# Editing a minibinder against a Roadblock/LAMTOR2 domain protein

The target is a Roadblock/LAMTOR2 domain-containing protein from Verrucomicrobiota, and the sequence used here may be just one domain of it.

Target sequence: MNAIPVLTIDDVATLDGVLADFLKKAEAELTVVIDRGGNVISQYGDMTVMDVTIIAALAAGSFAATRELARRIGEVEFNALYHQGNGSHIFMNSVDEETIMITVFGPRTTVGLVRFYSTGAAQQVAQLLKSLQKGNHGFNFNASDISAAPIFADTPPV

The site centres on the target's largely hydrophobic N-terminal loop and the helix that follows, with a strand alongside. A helical minibinder of 93 residues meets this surface with helices 1 and 3.

Starting design: GEEEIKKKVNEIIIRYVNESAEEINKAKTVKELRKVFKKRVKQAVEDLAEIAEIGKNSPMLEKYLLVFLYNVFQVKKAFVQKFKELEALEEAN

Here is the predicted structure of the unmutated complex.
């Protein structure tokens, strides 16, 4: 058995900073990063918008169903899912094979801006999570992956 | 202050994961691994309680608990994989 990756409080603070910067740029209300089983890894934004625990579980199931649909029609995968509501909208996109990013937004912004900024944020989250797991395989990953992540998290307030 | 609380929480997280990995790797049979699993569940409860006590007055307490629980989940994934490996070895015998 190889080493198990450790996620420290400092690692989560870095994740929170990426999510905070994303929310500010996208003008979204809430973002949540979850694993495949619906467990919340990190979250940032207005938590009064929804019950994050229940929504995370439902979103994980929805995204899994969408991935299965892609497999059945011969597509590699669908990387994103958008639910348009009347006043609140949800954009979900893949971070990696085990990780999903969920963004709730309202009329202050558009799905185009949310999609654009969430793509960059998801890449940063994926790079962080990959660096935590590289000890499982003992391989060097390409240093250009890290050096190409120019967005540094601002320290979140309190 | 809060920085000292964070350092103590990180130490608990790291210790929990590293001890779990060592004990999982040492198990040679499904029966041994079941004993390790029960032991690590008990340790996770104790560590969760320790984190709750250390951070009881901290505005970051919920975050600390969630991060610890995420690490417990990663340990659980390692148990599942090790169970599969040992079950395969025992079927070969």
């Amino acid at each position: 058995m190889n080493a198990i990756p450790v996620l420290t409080i400092d690692d989560v603070a870095t994740l929170d900073g990426v999510l905070a910067d994303f929310l500010k740029k996208a003008e979204a209300e809430l973002t949540v990063v979850i694993d495949r089983g619906g467990n919340v890894i990190s979250q940032y934004g207005d938590m009064t918008v929804m019950d994050v625990t229940i929504i995370a579980a439902l979103a994980a199931g929805s995204f899994a169903a969408t991935r299965e649909l892609a497999r059945r029609i011969g597509e590699v995968e669908f990387n994103a899912l958008y639910h348009q509501g009347n006043g609140s909208h949800i954009f979900m996109n893949s971070v990696d094979e085990e990780t999903i990013m969920i963004t709730v937004f309202g009329p202050r912004t558009t799905v185009g801006l949310v999609r654009f900024y969430s793509t960059g944020a998801a890449q940063q989250v994926a790079q962080l999570l990959k660096s935590l797991q590289k000890g499982n395989h003992g391989f060097n990953f390409n240093a250009s992956d890290i050096s190409a992540a120019p967005i540094f998290a601002d320290t979140p307030p309190v | 202050g809060e920085e000292e609380i964070k350092k103590k929480v990180n130490e608990i997280i790291i210790r929990y994961v590293n001890e779990s990995a060592e004990e999982i790797n040492k198990a040679k049979t499904v029966k041994e691994l079941r004993k390790v699993f029960k032991k690590r569940v008990k340790q996770a409860v104790e560590d969760l309680a320790e984190i709750a006590e250390i951070g009881k007055n901290s505005p970051m307490l919920e975050k600390y608990l969630l991060v610890f629980l995420y690490n417990v989940f990663q340990v659980k994934k390692a148990f599942v994989q090790k169970f599969k490996e040992l079950e395969a070895l025992e079927e070969a015998n």

Binder residues V17, A21 and A78 lie against target I4, while K6, V9, N10, I13, Y64 and V67 surround target I9. The target's acidic D10 and D16 form salt bridges with binder K6 and K63, respectively.

All structures and outcomes here are computed predictions, not laboratory measurements. Each trial starts from the best design so far and is compared with it.

## Trial 1: F73Q

F73Q, in helix 3, leaves predicted affinity about the same and is not kept. The phenylalanine only grazes target D35 and N39, and the glutamine grazes N39 alone. Polarity by itself seems to gain little beside these polar residues.

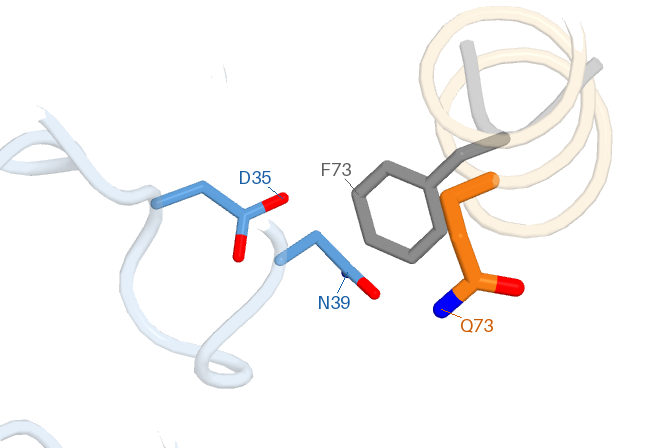
F73Q beside target D35 and N39, with the old side chain gray, the new one orange and target residues blue. These views use one predicted model apiece and draw its polar contacts as dashes; the text goes by what most predictions agree on, which may be fewer bonds.

## Trial 2: F73S

With F73S, predicted affinity increases, and the edit is carried forward. Serine brushes target D35 and N39 as lightly as phenylalanine does, so its contacts do not explain the gain. Since glutamine makes no difference, small size may be what lets the binder settle into a better pose.

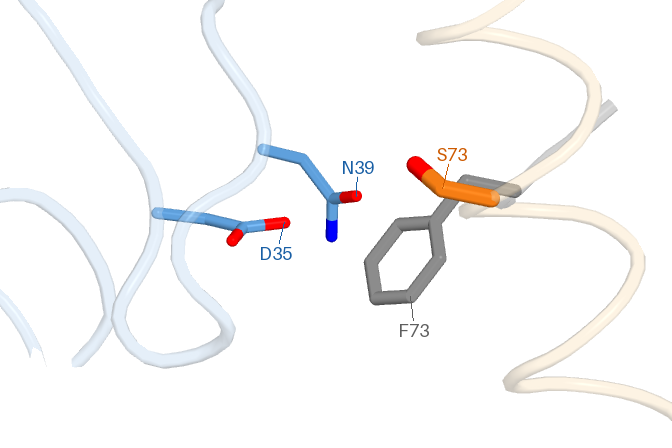
F73S with target D35 and N39.

## Trial 3: K63R

The modelled interaction gets stronger with K63R, in helix 3, and the arginine stays. Both side chains form a salt bridge with target D16, but lysine rests on target V12, whereas arginine lies against Q43 on the target's strand. Its longer reach and broad charged group may span helix and strand more comfortably.

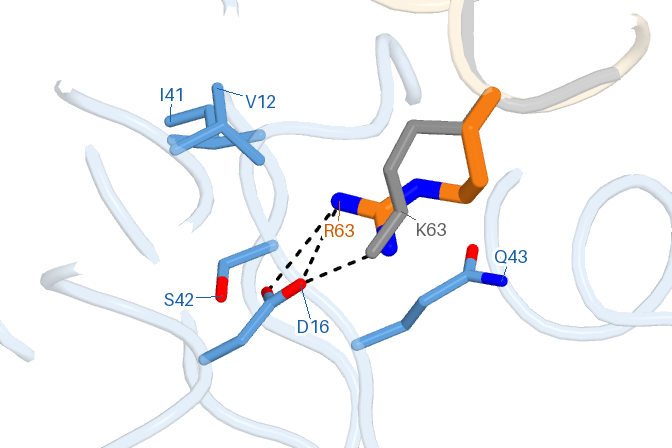
K63R among target V12, D16 and Q43, with the old binder laid onto the new pose.

## Trial 4: K7E/L69K

K7E/L69K increases predicted affinity, and both edits are kept. Position 69, in helix 3, has no steady target contact before or after. Position 7, in helix 1, goes from having none to placing a negative charge near target D10, which would ordinarily repel it. The pose shifts, but these contacts do not account for the gain, and neither edit can be credited alone.

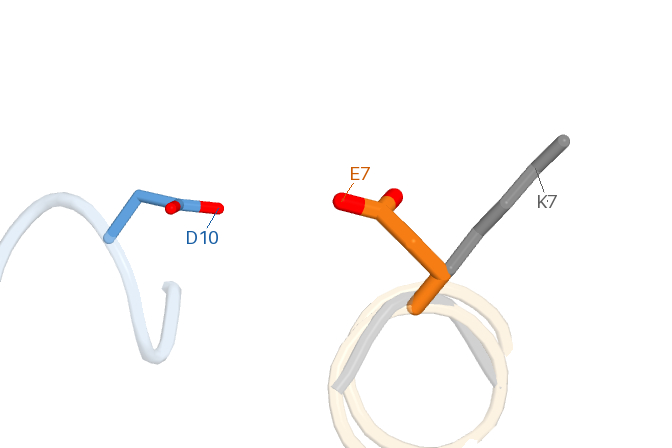
K7E with target D10.

## Trial 5: Q43K/Y64R

Predicted affinity holds about level with Q43K/Y64R, so the pair is dropped. Binder position 43, in helix 2, makes no lasting contact either way. In helix 3, arginine leans on target I9 as tyrosine does, perhaps through its hydrocarbon stem. New contacts elsewhere with target F139 and F152 bring no net benefit.

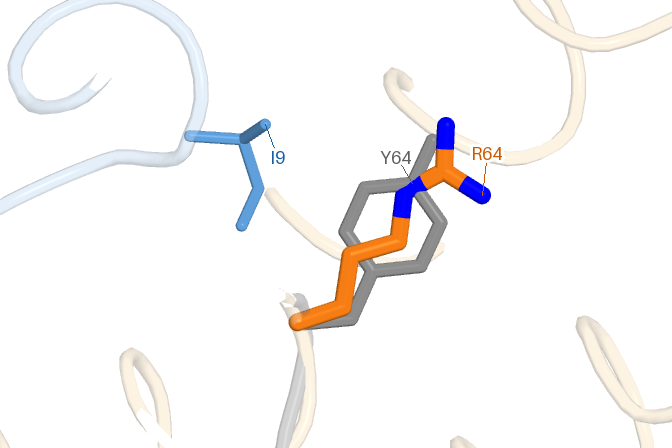
Y64R beside target I9, with the old binder laid onto the new pose.

## Trial 6: N10I

N10I, in helix 1, makes the modelled interaction far weaker and is discarded. The asparagine sits against target I9 and hydrogen bonds to both the I9 backbone and target D10. Isoleucine's side chain cannot make these bonds, which probably explains why the variant cannot be placed reliably on the target.

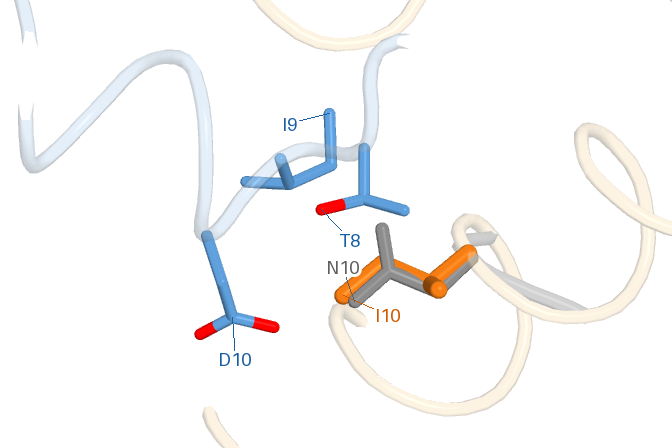
N10I near target T8, I9 and D10, with the variant laid onto the earlier design's pose.

## Trial 7: Q74R

Predicted affinity decreases with Q74R, in helix 3, so glutamine remains. Glutamine lightly touches target I4 and D35. Arginine retains only the touch on I4 and forms no salt bridge with D35. A larger side chain may fit poorly here, though such faint contacts are thin evidence.

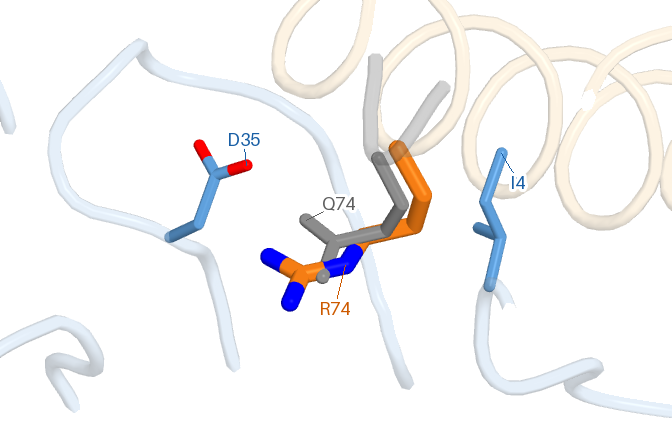
Q74R with target I4 and D35.

## Trial 8: L48K

L48K, in helix 2, strengthens the modelled interaction and joins the best design so far. Leucine has no stable partner on the target, while lysine, in a shifted pose, meets the target's C-terminal V158. Its long, flexible chain may suit this loop, offering hydrocarbon to the valine while its charge stays in water.

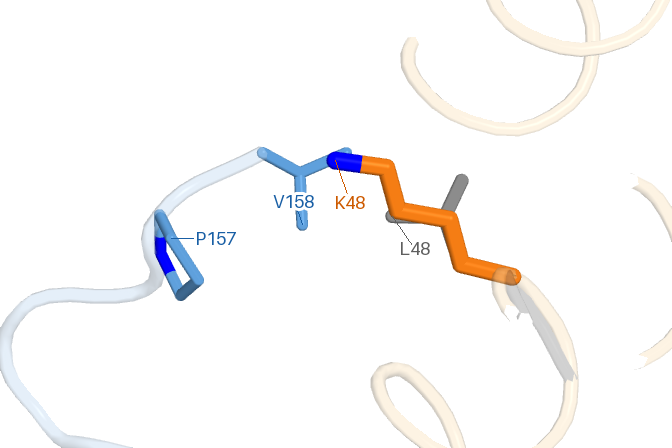
L48K near target P157 and V158, with the old binder laid onto the new pose.

## Trial 9: N10Y/E46I

With N10Y/E46I, predicted affinity decreases sharply, and neither edit is kept. The variant has no dependable pose. Binder E46, in helix 2, has no steady contact to lose, whereas N10 hydrogen bonds to target I9 and D10. Losing the asparagine is the likelier cause, given N10I, although this trial cannot separate the edits.

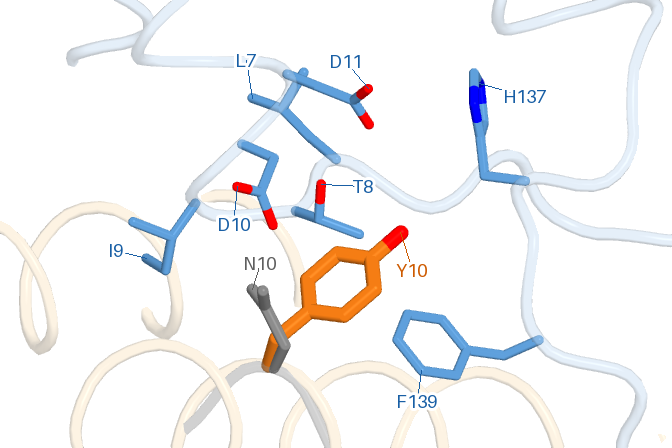
N10Y near target T8, I9 and D10, with the variant laid onto the earlier design's pose.

## Trial 10: K42L/Y70H

The modelled interaction gets weaker with K42L/Y70H, and the pair is set aside. Binder position 42, in helix 2, does not engage the target consistently in either form. Tyrosine in helix 3 covers target L7, D35 and I41, and the smaller histidine loses D35. That loss may matter, but this trial alone cannot assign the cause.

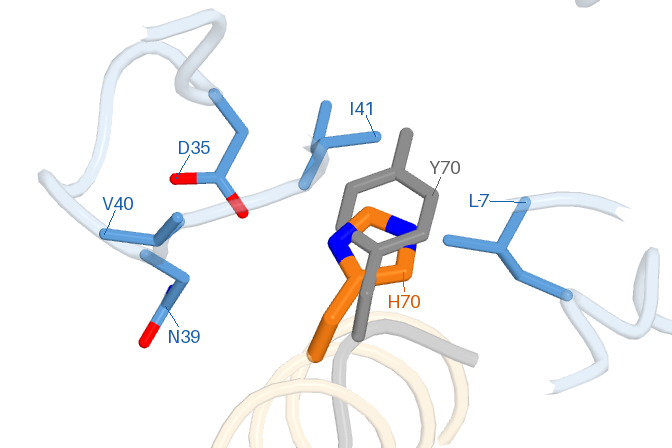
Y70H among target L7, D35, N39, V40 and I41.

## Trial 11: Q74F

Q74F brings a large decrease in predicted affinity and is rejected. Where glutamine skims target I4 and D35, phenylalanine presses against target P5, L7 and F141. The pose shifts and adds packing elsewhere, but binder R63 leaves target Q43, Y70 leaves target D35, and S73 loses a hydrogen bond it has by now formed with target N39. Taken with Q74R, this suggests that bulk here pushes the binder out of a better arrangement.

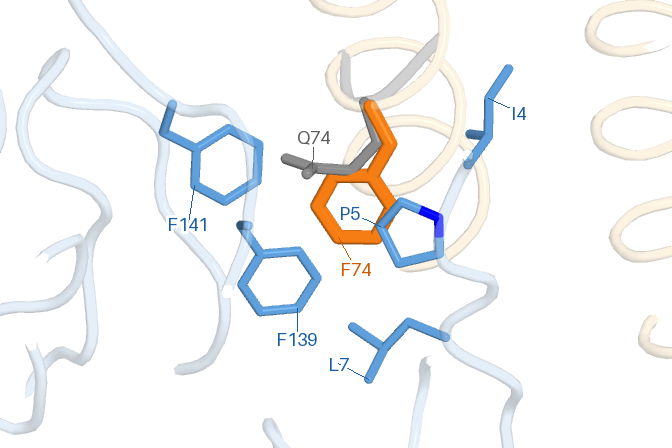
Q74F near target I4, P5, L7 and F141, with the old binder laid onto the new pose.

## Trial 12: K42L

On its own, K42L leaves the modelled interaction essentially unchanged and is not adopted. Neither lysine nor leucine holds a contact with the target. This points to Y70H as the source of the decrease in trial 10.

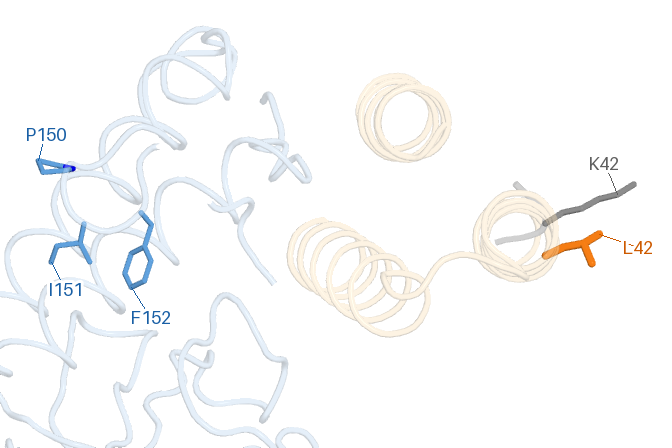
K42L with target P150, I151 and F152.

## Trial 13: E19A

Predicted affinity stays much the same with E19A, in helix 1, so glutamate remains. Neither side chain has a regular target partner. Elsewhere, binder V80 gains contact with target F152, while S73 loses its bond to target N39 and K77 its salt bridge to target E98. These changes may offset one another or simply matter little.

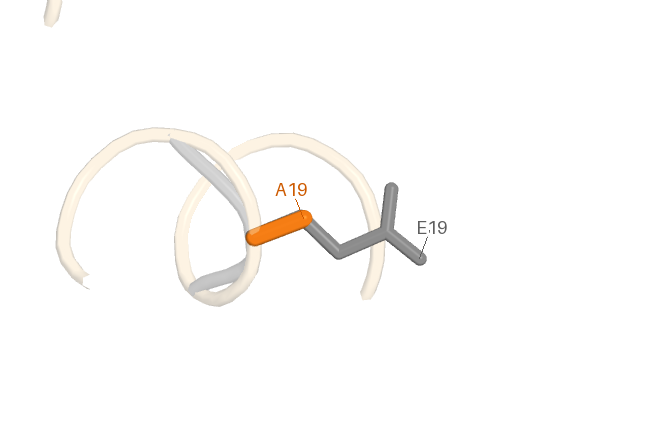
E19A, with the old binder laid onto the new pose and no target residue close enough to draw.

## Trial 14: L66Q

L66Q, in helix 3, makes no clear difference to predicted affinity and is left out. Leucine only brushes target V40, Q43 and T53, whereas glutamine rests on V40 and hydrogen bonds to Q43. However, the bond from binder S73 to target N39 disappears, possibly cancelling the gain.

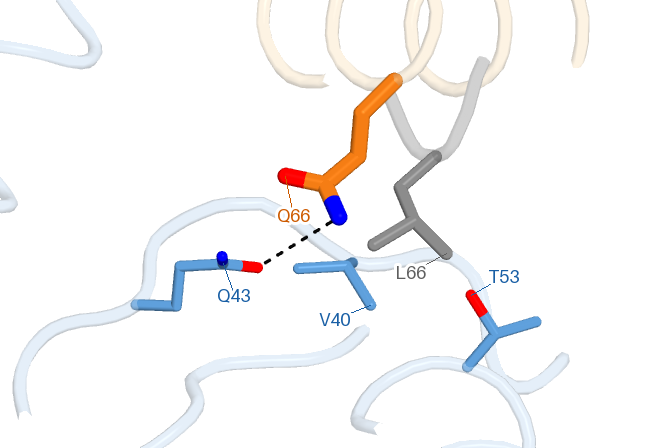
L66Q with target V40, Q43 and T53.

## Trial 15: Y64A

Y64A weakens the modelled interaction, and tyrosine is retained. Alanine scarcely reaches target I9, which the ring covers. Binder I13 also comes off I9, and R63 and Y70 lose target Q43 and D35, though other contacts appear. Since arginine is tolerated in trial 5, this position seems to need reach more than an aromatic ring.

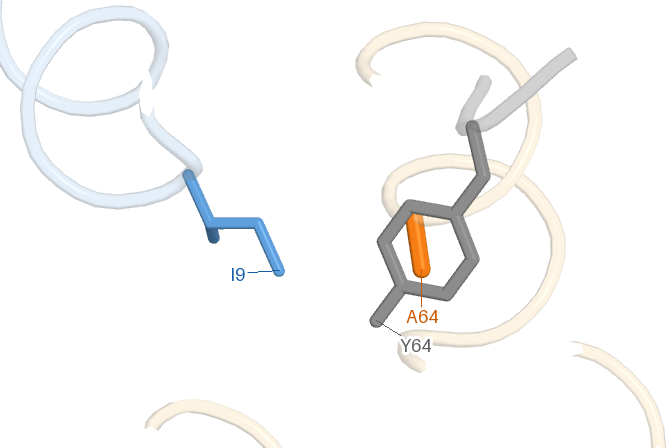
Y64A with target I9.

## Trial 16: A21G

The modelled interaction is about as strong with A21G, in helix 1, and the edit is not carried forward. Glycine gives up most of alanine's contact with target I4, and hydrogen bonds to target N2 and N39 are lost elsewhere. New packing against target I151 and F141 may compensate.

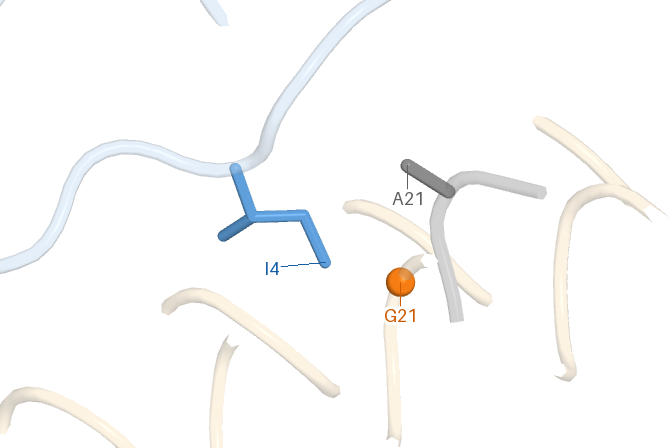
A21G with target I4.

## Trial 17: V67L

V67L, in helix 3, leaves predicted affinity roughly level, so valine stays. Leucine keeps valine's contacts with target I9 and V12 and adds L7 and T8. Meanwhile, binder K6, I13 and N71 lose packing against target D10, I9 and L7, respectively. The larger side chain seems to redistribute contact without improving it.

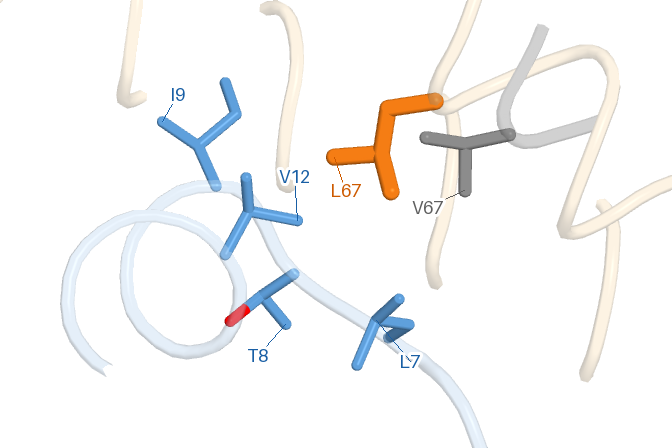
V67L among target L7, T8, I9 and V12.

## The final design

The overall best is the design from trial 8, carrying K7E/L48K/K63R/L69K/F73S. Its predicted affinity is far higher than the starting design's, and its interface is modelled with confidence.

Final sequence: GEEEIKEKVNEIIIRYVNESAEEINKAKTVKELRKVFKKRVKQAVEDKAEIAEIGKNSPMLERYLLVFKYNVSQVKKAFVQKFKELEALEEAN

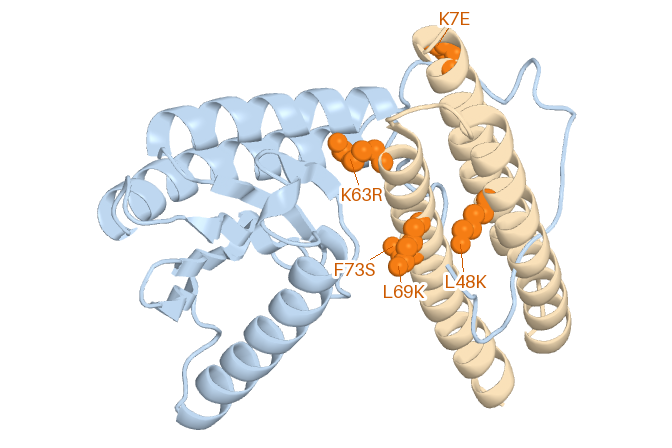
The final complex, with the target pale blue, the binder pale orange and side chains that differ from the start as orange spheres.

## What this target wants from a binder

The predictions favor a hydrophobic cradle around target I9, built from binder V9, I13, a long side chain at 64, and valine or leucine at 67. Beside it they favor asparagine at 10, hydrogen bonded to the target's I9 backbone and D10. Along the target's N-terminal loop, binder V17, A21 and A78 cover I4, while N25 and N71 bond to the backbone. Of these, only A21 is varied, and it tolerates glycine.

Around this core, the favored binder residues are tyrosine at 70 across target L7, D35 and I41, arginine at 63 against target D16 and Q43, a small serine at 73 near target N39, and lysine at 48 reaching target V158. Binder K6 pairs with the acidic target D10, and K77 with target D35 and E98.

The predictions argue against replacing binder N10 with a hydrophobic or aromatic residue, enlarging Q74, trimming Y64 to alanine and, probably, exchanging Y70 for histidine. Added contacts, as at binder positions 66, 67 and 74, bring no predicted gain when existing ones are lost in return.